# Reading a nanobody interface with an ArsR family regulator

A glutamate on one of the target's helices marks this binding site, where it is modelled making hydrogen bonds with both the framework and the third binding loop of a nanobody. The target is a DNA-binding transcriptional regulator of the ArsR family, from Actinomycetes. Every structure and outcome here is computed from predicted interfaces rather than measured.

Target sequence: MTQHTATRDTAPGAPGPEASGAARCPADGTVPGQDGQDGQEVAELSPAVHAFLKALASPARQRVMLLFARGAELTVGQVAEATGLAQPRASEQLAELRRGGILTSRKDGKTVLHRADKRASAAALAELQAYLQHCC

Starting nanobody: EVQLLESGGGEVQPGGSLRLSCAASGFTSDYIFESWYRQAPGKQREWVSVILRSGVTQYAESVKGRFTISRDNAKNTLYLQMSSLRAEDTAVYYCAKASQSYSGGSYSYWGQGTLVTVKP

Computed backbone of the complex, before any changes:
Amino acid sequence: MTQHTATRDTAPGAPGPEASGAARCPADGTVPGQDGQDGQEVAELSPAVHAFLKALASPARQRVMLLFARGAELTVGQVAEATGLAQPRASEQLAELRRGGILTSRKDGKTVLHRADKRASAAALAELQAYLQHCC
Amino acid sequence: EVQLLESGGGEVQPGGSLRLSCAASGFTSDYIFESWYRQAPGKQREWVSVILRSGVTQYAESVKGRFTISRDNAKNTLYLQMSSLRAEDTAVYYCAKASQSYSGGSYSYWGQGTLVTVKP
Repeated sequence: MTQHTATRDTAPGAPGPEASGAARCPADGTVPGQDGQDGQEVAELSPAVHAFLKALASPARQRVMLLFARGAELTVGQVAEATGLAQPRASEQLAELRRGGILTSRKDGKTVLHRADKRASAAALAELQAYLQHCC
Repeated sequence: EVQLLESGGGEVQPGGSLRLSCAASGFTSDYIFESWYRQAPGKQREWVSVILRSGVTQYAESVKGRFTISRDNAKNTLYLQMSSLRAEDTAVYYCAKASQSYSGGSYSYWGQGTLVTVKP
């Protein structure tokens, strides 16, 4: 009966599934050597965060991203105009930014308009931050 | 009707400076950005710089640190301050103003151009 370990109630479980968003320091409940195996799989960034980082890793794409400040919506042709890129190149950059969750698109008649996807970007940033807090 | 008129071109020696102006007249619809392009003899028109409605600016690598784009909203005038000019900057310079309609179309308005000649 008294084998009821208090570790079950140690951390107020406010944040994510690993619940290591407790107060400040993640080293509180971790017991070294509990794994017992050298083959422990290291957590990897999700595909969404990986695509996000890949999309951001280009200075050219960073310059394209700035066009979408303050809710701007732009066609491929307008992006080409604003950057001096040939239209196929502008289309490629926009596709990478969509795959990375940085931009989204919608149709307006026959026209495709691109805009910042603040929700997907914020989700990717939050996931990256959680990852770094666990690994570091 | 929106009209764009560039001015301020001329002859200048290498290392010199010029300031180009692009005055807009007529109804101004919502614009997205304004830009400068240039076309040297026998070459394709090339992008030089852009200024967004937010005030963000971008430049072609060949002009970074030497050219500055700016806008005076009260005068509805776009500027390009050019310094440390080189022979390869010789071109006709055009301003452009991009707008977007509610139906998703876009209109770009172009000026007639102003000639900049950099000679030794």

Numbering runs sequentially along each chain, without an antibody scheme. The binder's loops are CDR1, CDR2 and CDR3.

The glutamate is target Glu81, and its hydrogen-bond partners are binder Ser108 and, at its backbone, binder Tyr37. Next door, binder Trp47 bonds to the backbone of target Ala82. Each candidate mutates the reference, meaning the best binder so far, which is initially the starting nanobody.

## Phenylalanine in place of Arg53

The short version for phenylalanine in place of Arg53: likely worse binding. This CDR2 arginine has no consistent contact with the target, and the variant cannot be placed reliably, so contacts do not explain the loss.

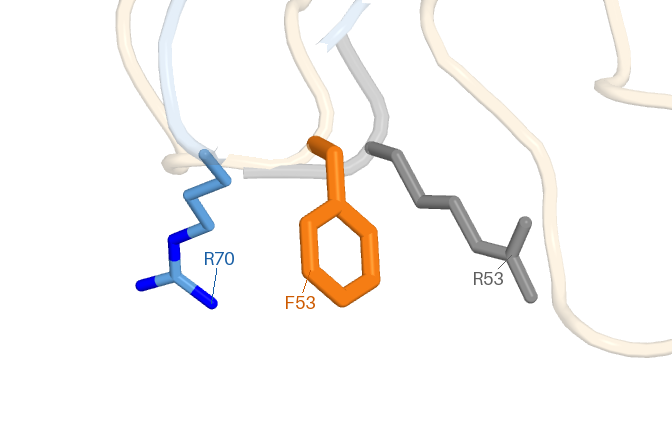
Phenylalanine in place of Arg53 near target Arg70, with the old side chain gray, the new one orange and the target blue. The close-ups each come from a single predicted structure, whose polar contacts are dashed; the text counts only contacts that most of the models share.

## Asparagine in place of Gln100, threonine in place of Ser108

With asparagine at 100 and threonine at 108, the predicted interaction loses strength against the reference. In CDR3, Gln100 hydrogen-bonds to the backbone of target Glu73, and Ser108 to target Glu81. The variant's pose is uncertain, but hydrogen bonds depend on geometry, so a shorter amide or an added methyl could disturb them.

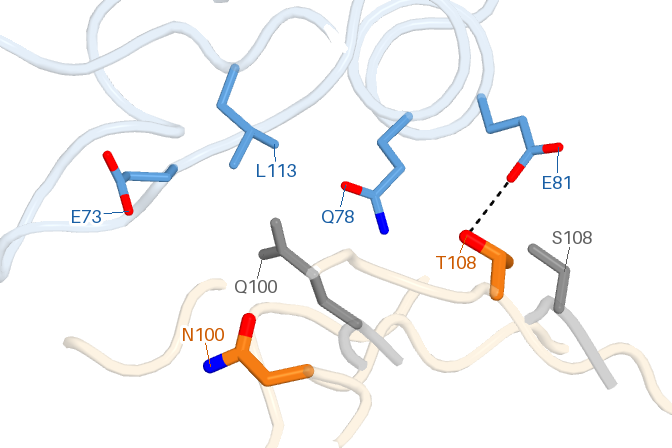
Asparagine at 100 and threonine at 108, with target Glu73, Gln78 and Glu81.

## Glycine in place of Phe33, aspartate in place of Ser108

The variant with glycine at 33 and aspartate at 108 is predicted to bind much worse. Phe33, in CDR1, lies against target Gln78, Glu81 and Ala82. Glycine removes that ring, while aspartate would bring a negative charge toward Glu81. Either could be costly, though there is no dependable pose to check.

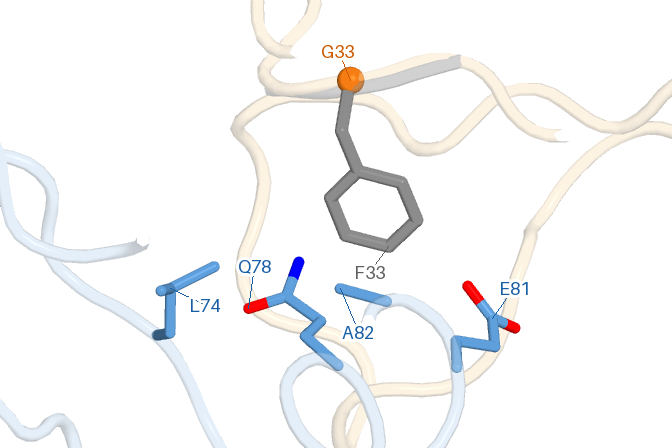
Glycine in place of Phe33, overlaid on the reference pose beside target Gln78, Glu81 and Ala82.

## Leucine in place of Gln100, arginine in place of Ser108

It would seem that leucine at 100 and arginine at 108 leave predicted affinity far lower. Leucine's side chain cannot hydrogen-bond to target Glu73. Arginine complements the charge of target Glu81, but may be too long for the space serine occupies. The new contacts are unresolved.

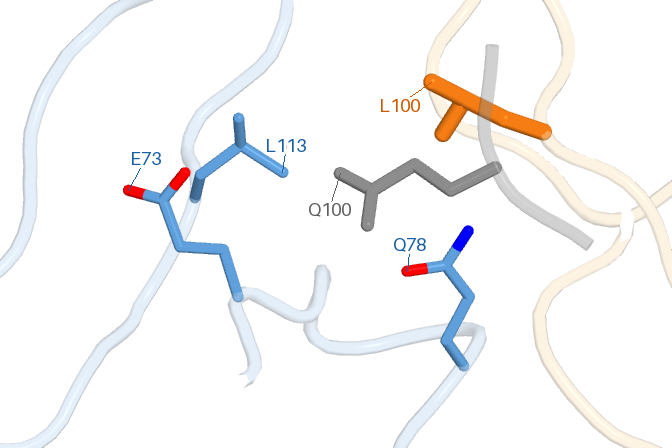
Leucine in place of Gln100, with target Glu73, Gln78 and Leu113.

## Aspartate in place of Phe33, isoleucine in place of Ser106

Grafting aspartate at 33 and isoleucine at 106 onto the reference greatly loosens its modelled grip. Ser106, in CDR3, only brushes target Gln78, whereas Phe33 rests on the helix. Exchanging that ring for an acid near target Glu81 is a plausible cause, but with paired mutations and no settled pose, isoleucine may share the blame.

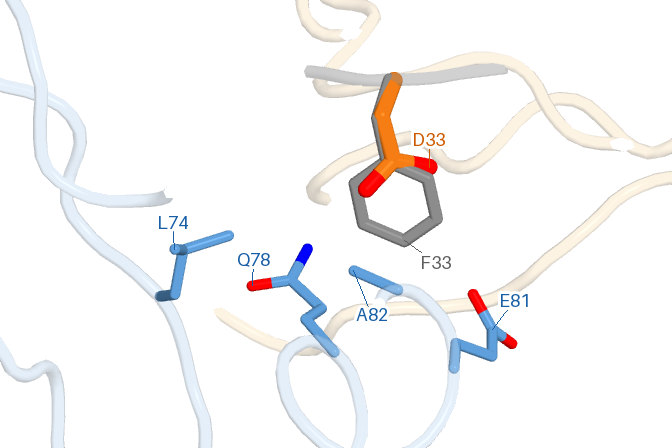
Aspartate in place of Phe33, overlaid on the reference pose beside target Gln78, Glu81 and Ala82.

## Tryptophan in place of Val50, leucine in place of Gln100

With tryptophan at 50 and leucine at 100, computed affinity sinks far below the reference. Val50, in CDR2, fits against target Ala82, where a bulky indole may lack room. Leucine again gives up the amide that can bond to target Glu73. The model finds no convincing arrangement for the variant.

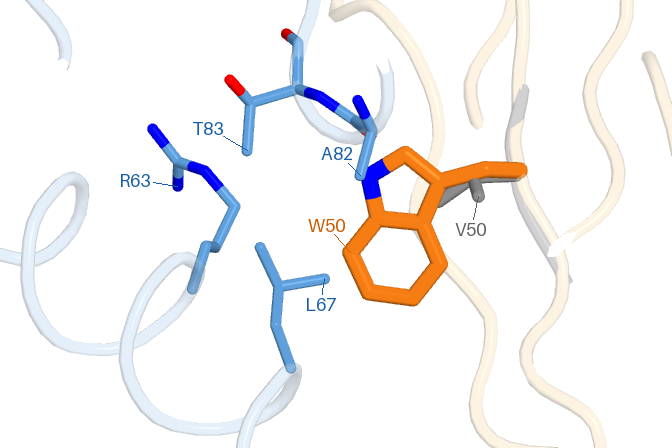
Tryptophan in place of Val50, overlaid on the reference pose near target Leu67, Ala82 and Thr83.

## Tryptophan in place of Val56

In short, tryptophan in place of Val56 is expected to weaken binding. This CDR2 valine only grazes target Leu66. A larger hydrophobic group can sometimes close such a gap, but no reliable new contact emerges, and the reason for the loss is unclear.

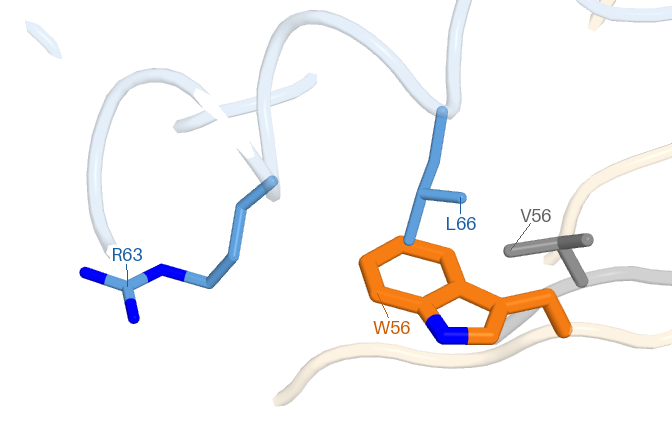
Tryptophan in place of Val56, with target Arg63 and Leu66.

## Alanine in place of Ser99, glycine in place of Ser108

The modelled interaction weakens with alanine at 99 and glycine at 108. Both CDR3 positions lose a hydroxyl: Ser99 skims target Gln78, while Ser108 bonds to target Glu81. Losing that bond, or loosening the loop with glycine, could explain the result, although the variant's placement is doubtful.

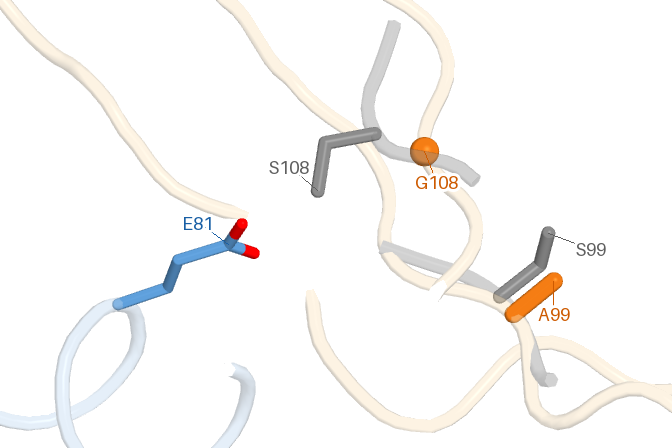
Alanine at 99 and glycine at 108, with target Glu81.

## Asparagine in place of both Ser99 and Ser108

The variant with asparagine at both 99 and 108 is predicted to bind worse. Its contacts cannot be read with confidence. Asparagine can donate hydrogen bonds as serine does, so polarity alone seems insufficient near target Gln78 and Glu81, and size may matter too.

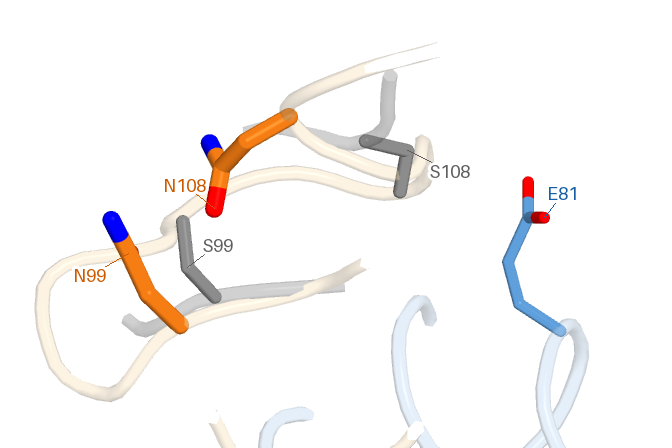
Asparagines at 99 and 108, with target Glu81.

## Tyrosine in place of Gln58

Tyrosine in place of Gln58 appears to leave computed affinity far lower. This CDR2 glutamine lies along target Arg63 and hydrogen-bonds to its backbone. Here the loss belongs to a single mutation. No trustworthy pose results, but a broad, rigid ring may be unable to follow the path of a slender, flexible chain.

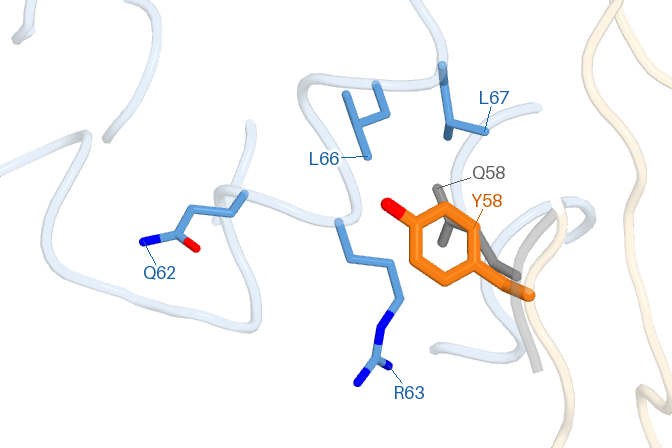
Tyrosine in place of Gln58, with target Arg63, Leu66 and Leu67.

## Tryptophan in place of Leu52, phenylalanine in place of Gln58

Putting tryptophan at 52 and phenylalanine at 58 sharply loosens the predicted grip. In the reference, Leu52 of CDR2 meets target Leu67, and Gln58 meets target Arg63. The variant has no clear fit. Crowding is a reasonable inference, consistent with the tyrosine result, though tryptophan's share is unknown.

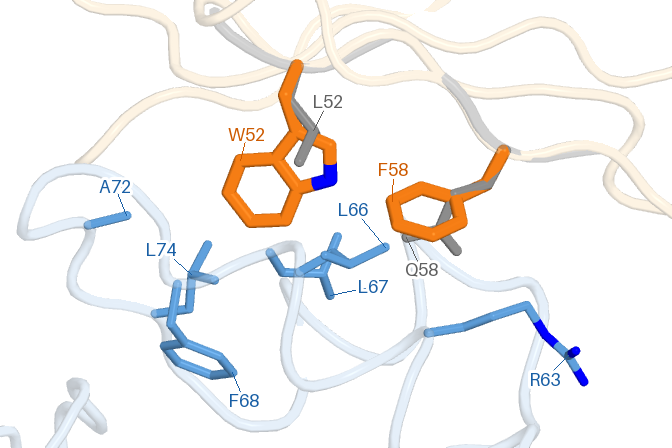
Tryptophan at 52 and phenylalanine at 58, overlaid on the reference pose near target Arg63, Leu66 and Leu67.

## Tryptophan in place of Val50, glutamate in place of Tyr102

With tryptophan at 50 and glutamate at 102, affinity is expected to fall far below the reference. Tyr102, in CDR3, has no stable target partner, and the variant's position is again uncertain. Both candidates carrying Trp50 fare badly, which suggests crowding at target Ala82, although neither isolates it.

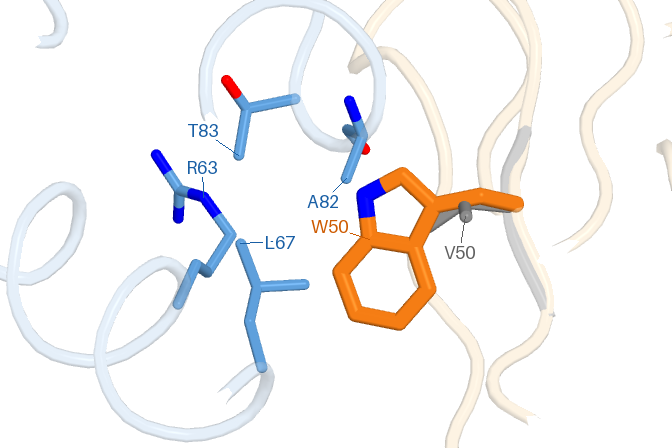
Tryptophan in place of Val50, overlaid on the reference pose near target Arg63, Ala82 and Thr83.

## Leucine in place of Ile32, methionine in place of Gln58

The prediction for leucine at 32 and methionine at 58: likely better binding. Met58 gives up the backbone hydrogen bond but still lies against target Arg63. Being unbranched and flexible, it may suit arginine's hydrocarbon stem where rings do not. In CDR1, Ile32's packing against target Leu74 becomes light contact from Leu32 across Ala72, Glu73, Leu74 and Gln78. Credit cannot be divided, and both mutations enter the new reference.

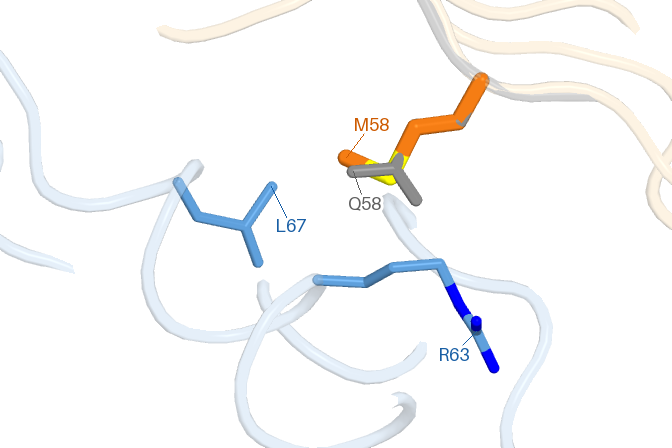
Methionine in place of Gln58 near target Arg63 and Leu67, with the old binder overlaid on the new pose.

## Isoleucine in place of Arg53, asparagine in place of Tyr107

With isoleucine at 53 and asparagine at 107, the computed interaction loses strength against the new reference. Isoleucine brushes target Arg70, much as Arg53 now does. In CDR3, Asn107 loses tyrosine's faint contact with target Gln78, and neighbouring Ser106 stops packing there. Reduced coverage of Gln78 may contribute, though position 53 cannot be excluded.

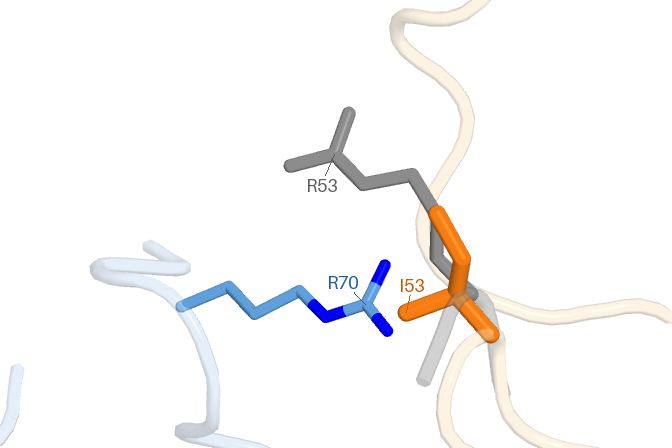
Isoleucine in place of Arg53, with target Arg70.

## Glycine in place of Leu32, asparagine in place of Gln100

The variant with glycine at 32 and asparagine at 100 is modelled as binding much worse. In the reference, Leu32 lightly touches the target loop from Ala72 to Leu74, and Gln100 now only skims target Glu73 and Gln78. Shortening both leaves no credible pose. Such light contacts hardly explain so large a loss, so the shape of the binder's loops may be involved.

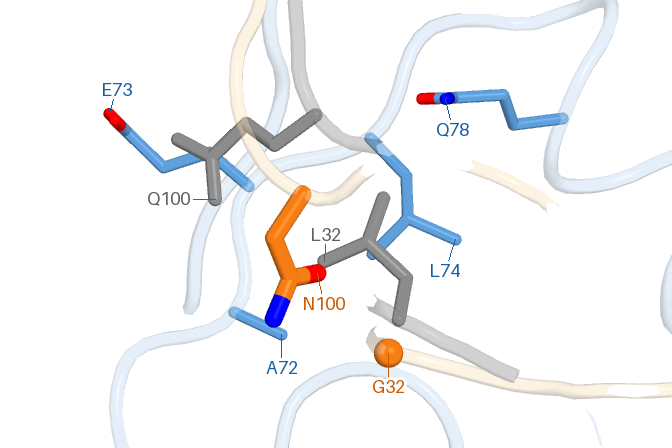
Glycine at 32 and asparagine at 100, overlaid on the reference pose near target Ala72, Glu73, Leu74 and Gln78.

## Phenylalanine in place of Tyr102, alanine in place of Ser106

It would seem that phenylalanine at 102 and alanine at 106 leave predicted affinity higher. Each removes a CDR3 hydroxyl. Position 102 stays in glancing contact with target Asp108. Ser106 hydrogen-bonds to target Thr75 and rests on Gln78 in the reference, whereas Ala106 only brushes them.

Elsewhere, binder Leu32 settles against target Ala72 and Leu74. The local contacts do not explain the gain, but a small repositioning might outweigh the lost bond. Both mutations are carried forward.

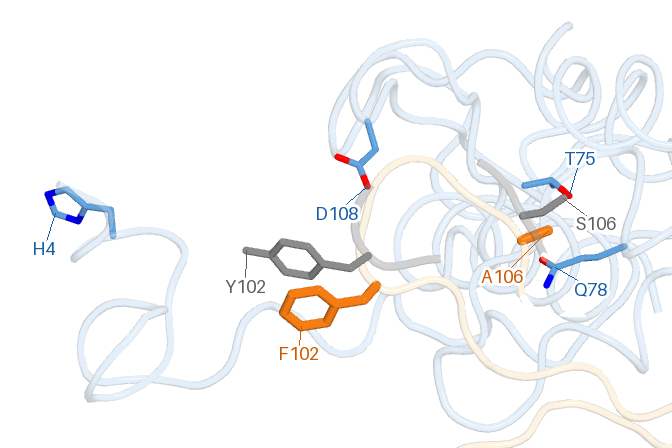
Phenylalanine at 102 and alanine at 106, with target Thr75, Gln78 and Asp108.

## Leucine in place of Phe33, serine in place of Ala106

Grafting leucine at 33 and serine at 106 onto the reference greatly weakens its predicted hold. Serine restores the earlier residue near target Thr75 and Gln78. Leucine stays hydrophobic but lacks the flat face that Phe33 spreads over target Gln78, Glu81 and Ala82. Ring shape may therefore matter, although the mutations are paired and the pose is unresolved.

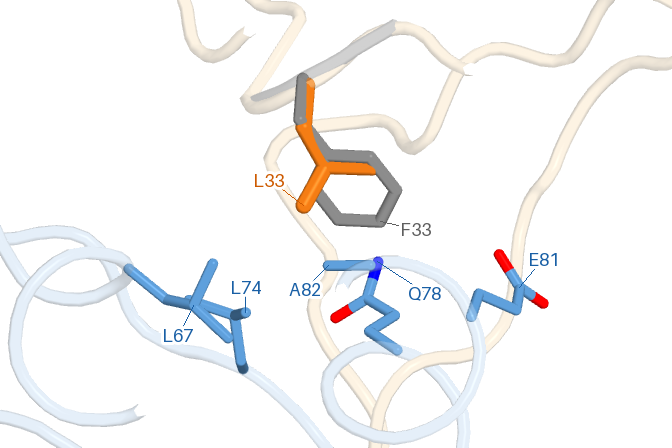
Leucine in place of Phe33, overlaid on the reference pose beside target Gln78, Glu81 and Ala82.

## Threonine in place of Ser54

With threonine in place of Ser54, affinity is predicted to rise above the reference. This CDR2 serine just reaches target Arg70, while threonine, with its extra methyl, packs against it. Binder Arg53 also gains a hydrogen bond to Arg70's backbone, and their positive charges no longer sit close together. The benefit probably combines direct packing with a better-placed neighbour. The mutation is kept.

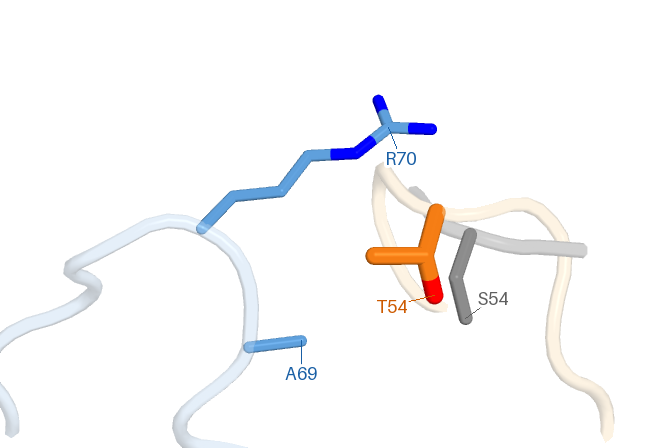
Threonine in place of Ser54, with target Ala69 and Arg70.

## The resulting design

The best design overall: EVQLLESGGGEVQPGGSLRLSCAASGFTSDYLFESWYRQAPGKQREWVSVILRTGVTMYAESVKGRFTISRDNAKNTLYLQMSSLRAEDTAVYYCAKASQSFSGGAYSYWGQGTLVTVKP

It carries Leu32, Thr54, Met58, Phe102 and Ala106. It is predicted to bind far better than the starting nanobody, with moderate confidence in the modelled interface.

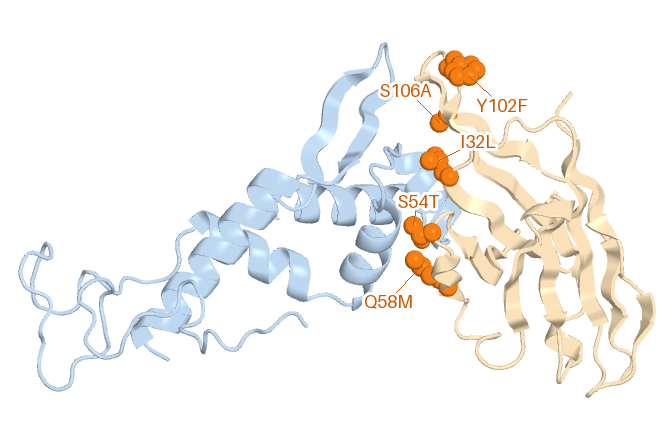
The final complex, with the target pale blue, the binder pale orange and the side chains that differ from the start as orange spheres.

## What this target wants from a binder

Around target Gln78, Glu81 and Ala82, the predictions favor a binder with an aromatic Phe33, a compact Val50 and a small hydroxyl at Ser108, although these are only ever changed alongside other positions. Binder Tyr37 and Trp47 bond to the target backbone here and remain untested. Ala106, favored together with Phe102, ends up resting on target Gln78.

Along target Arg63, Leu66 and Leu67, they favor nonaromatic, hydrophobic chains, namely binder Met58 and Leu52. The target loop from Arg70 to Leu74 is suited by packing from binder Leu32 and Thr54, with Arg53 bonding to its backbone.

The predictions argue against aromatic replacements at binder positions 53, 56 and 58, and, from paired mutations only, against tryptophan at 50 or 52, glycine at 32 or 33, replacing Gln100, and new charges near target Glu81. What they favor is keeping the contacts around that glutamate and making modest changes of shape nearby.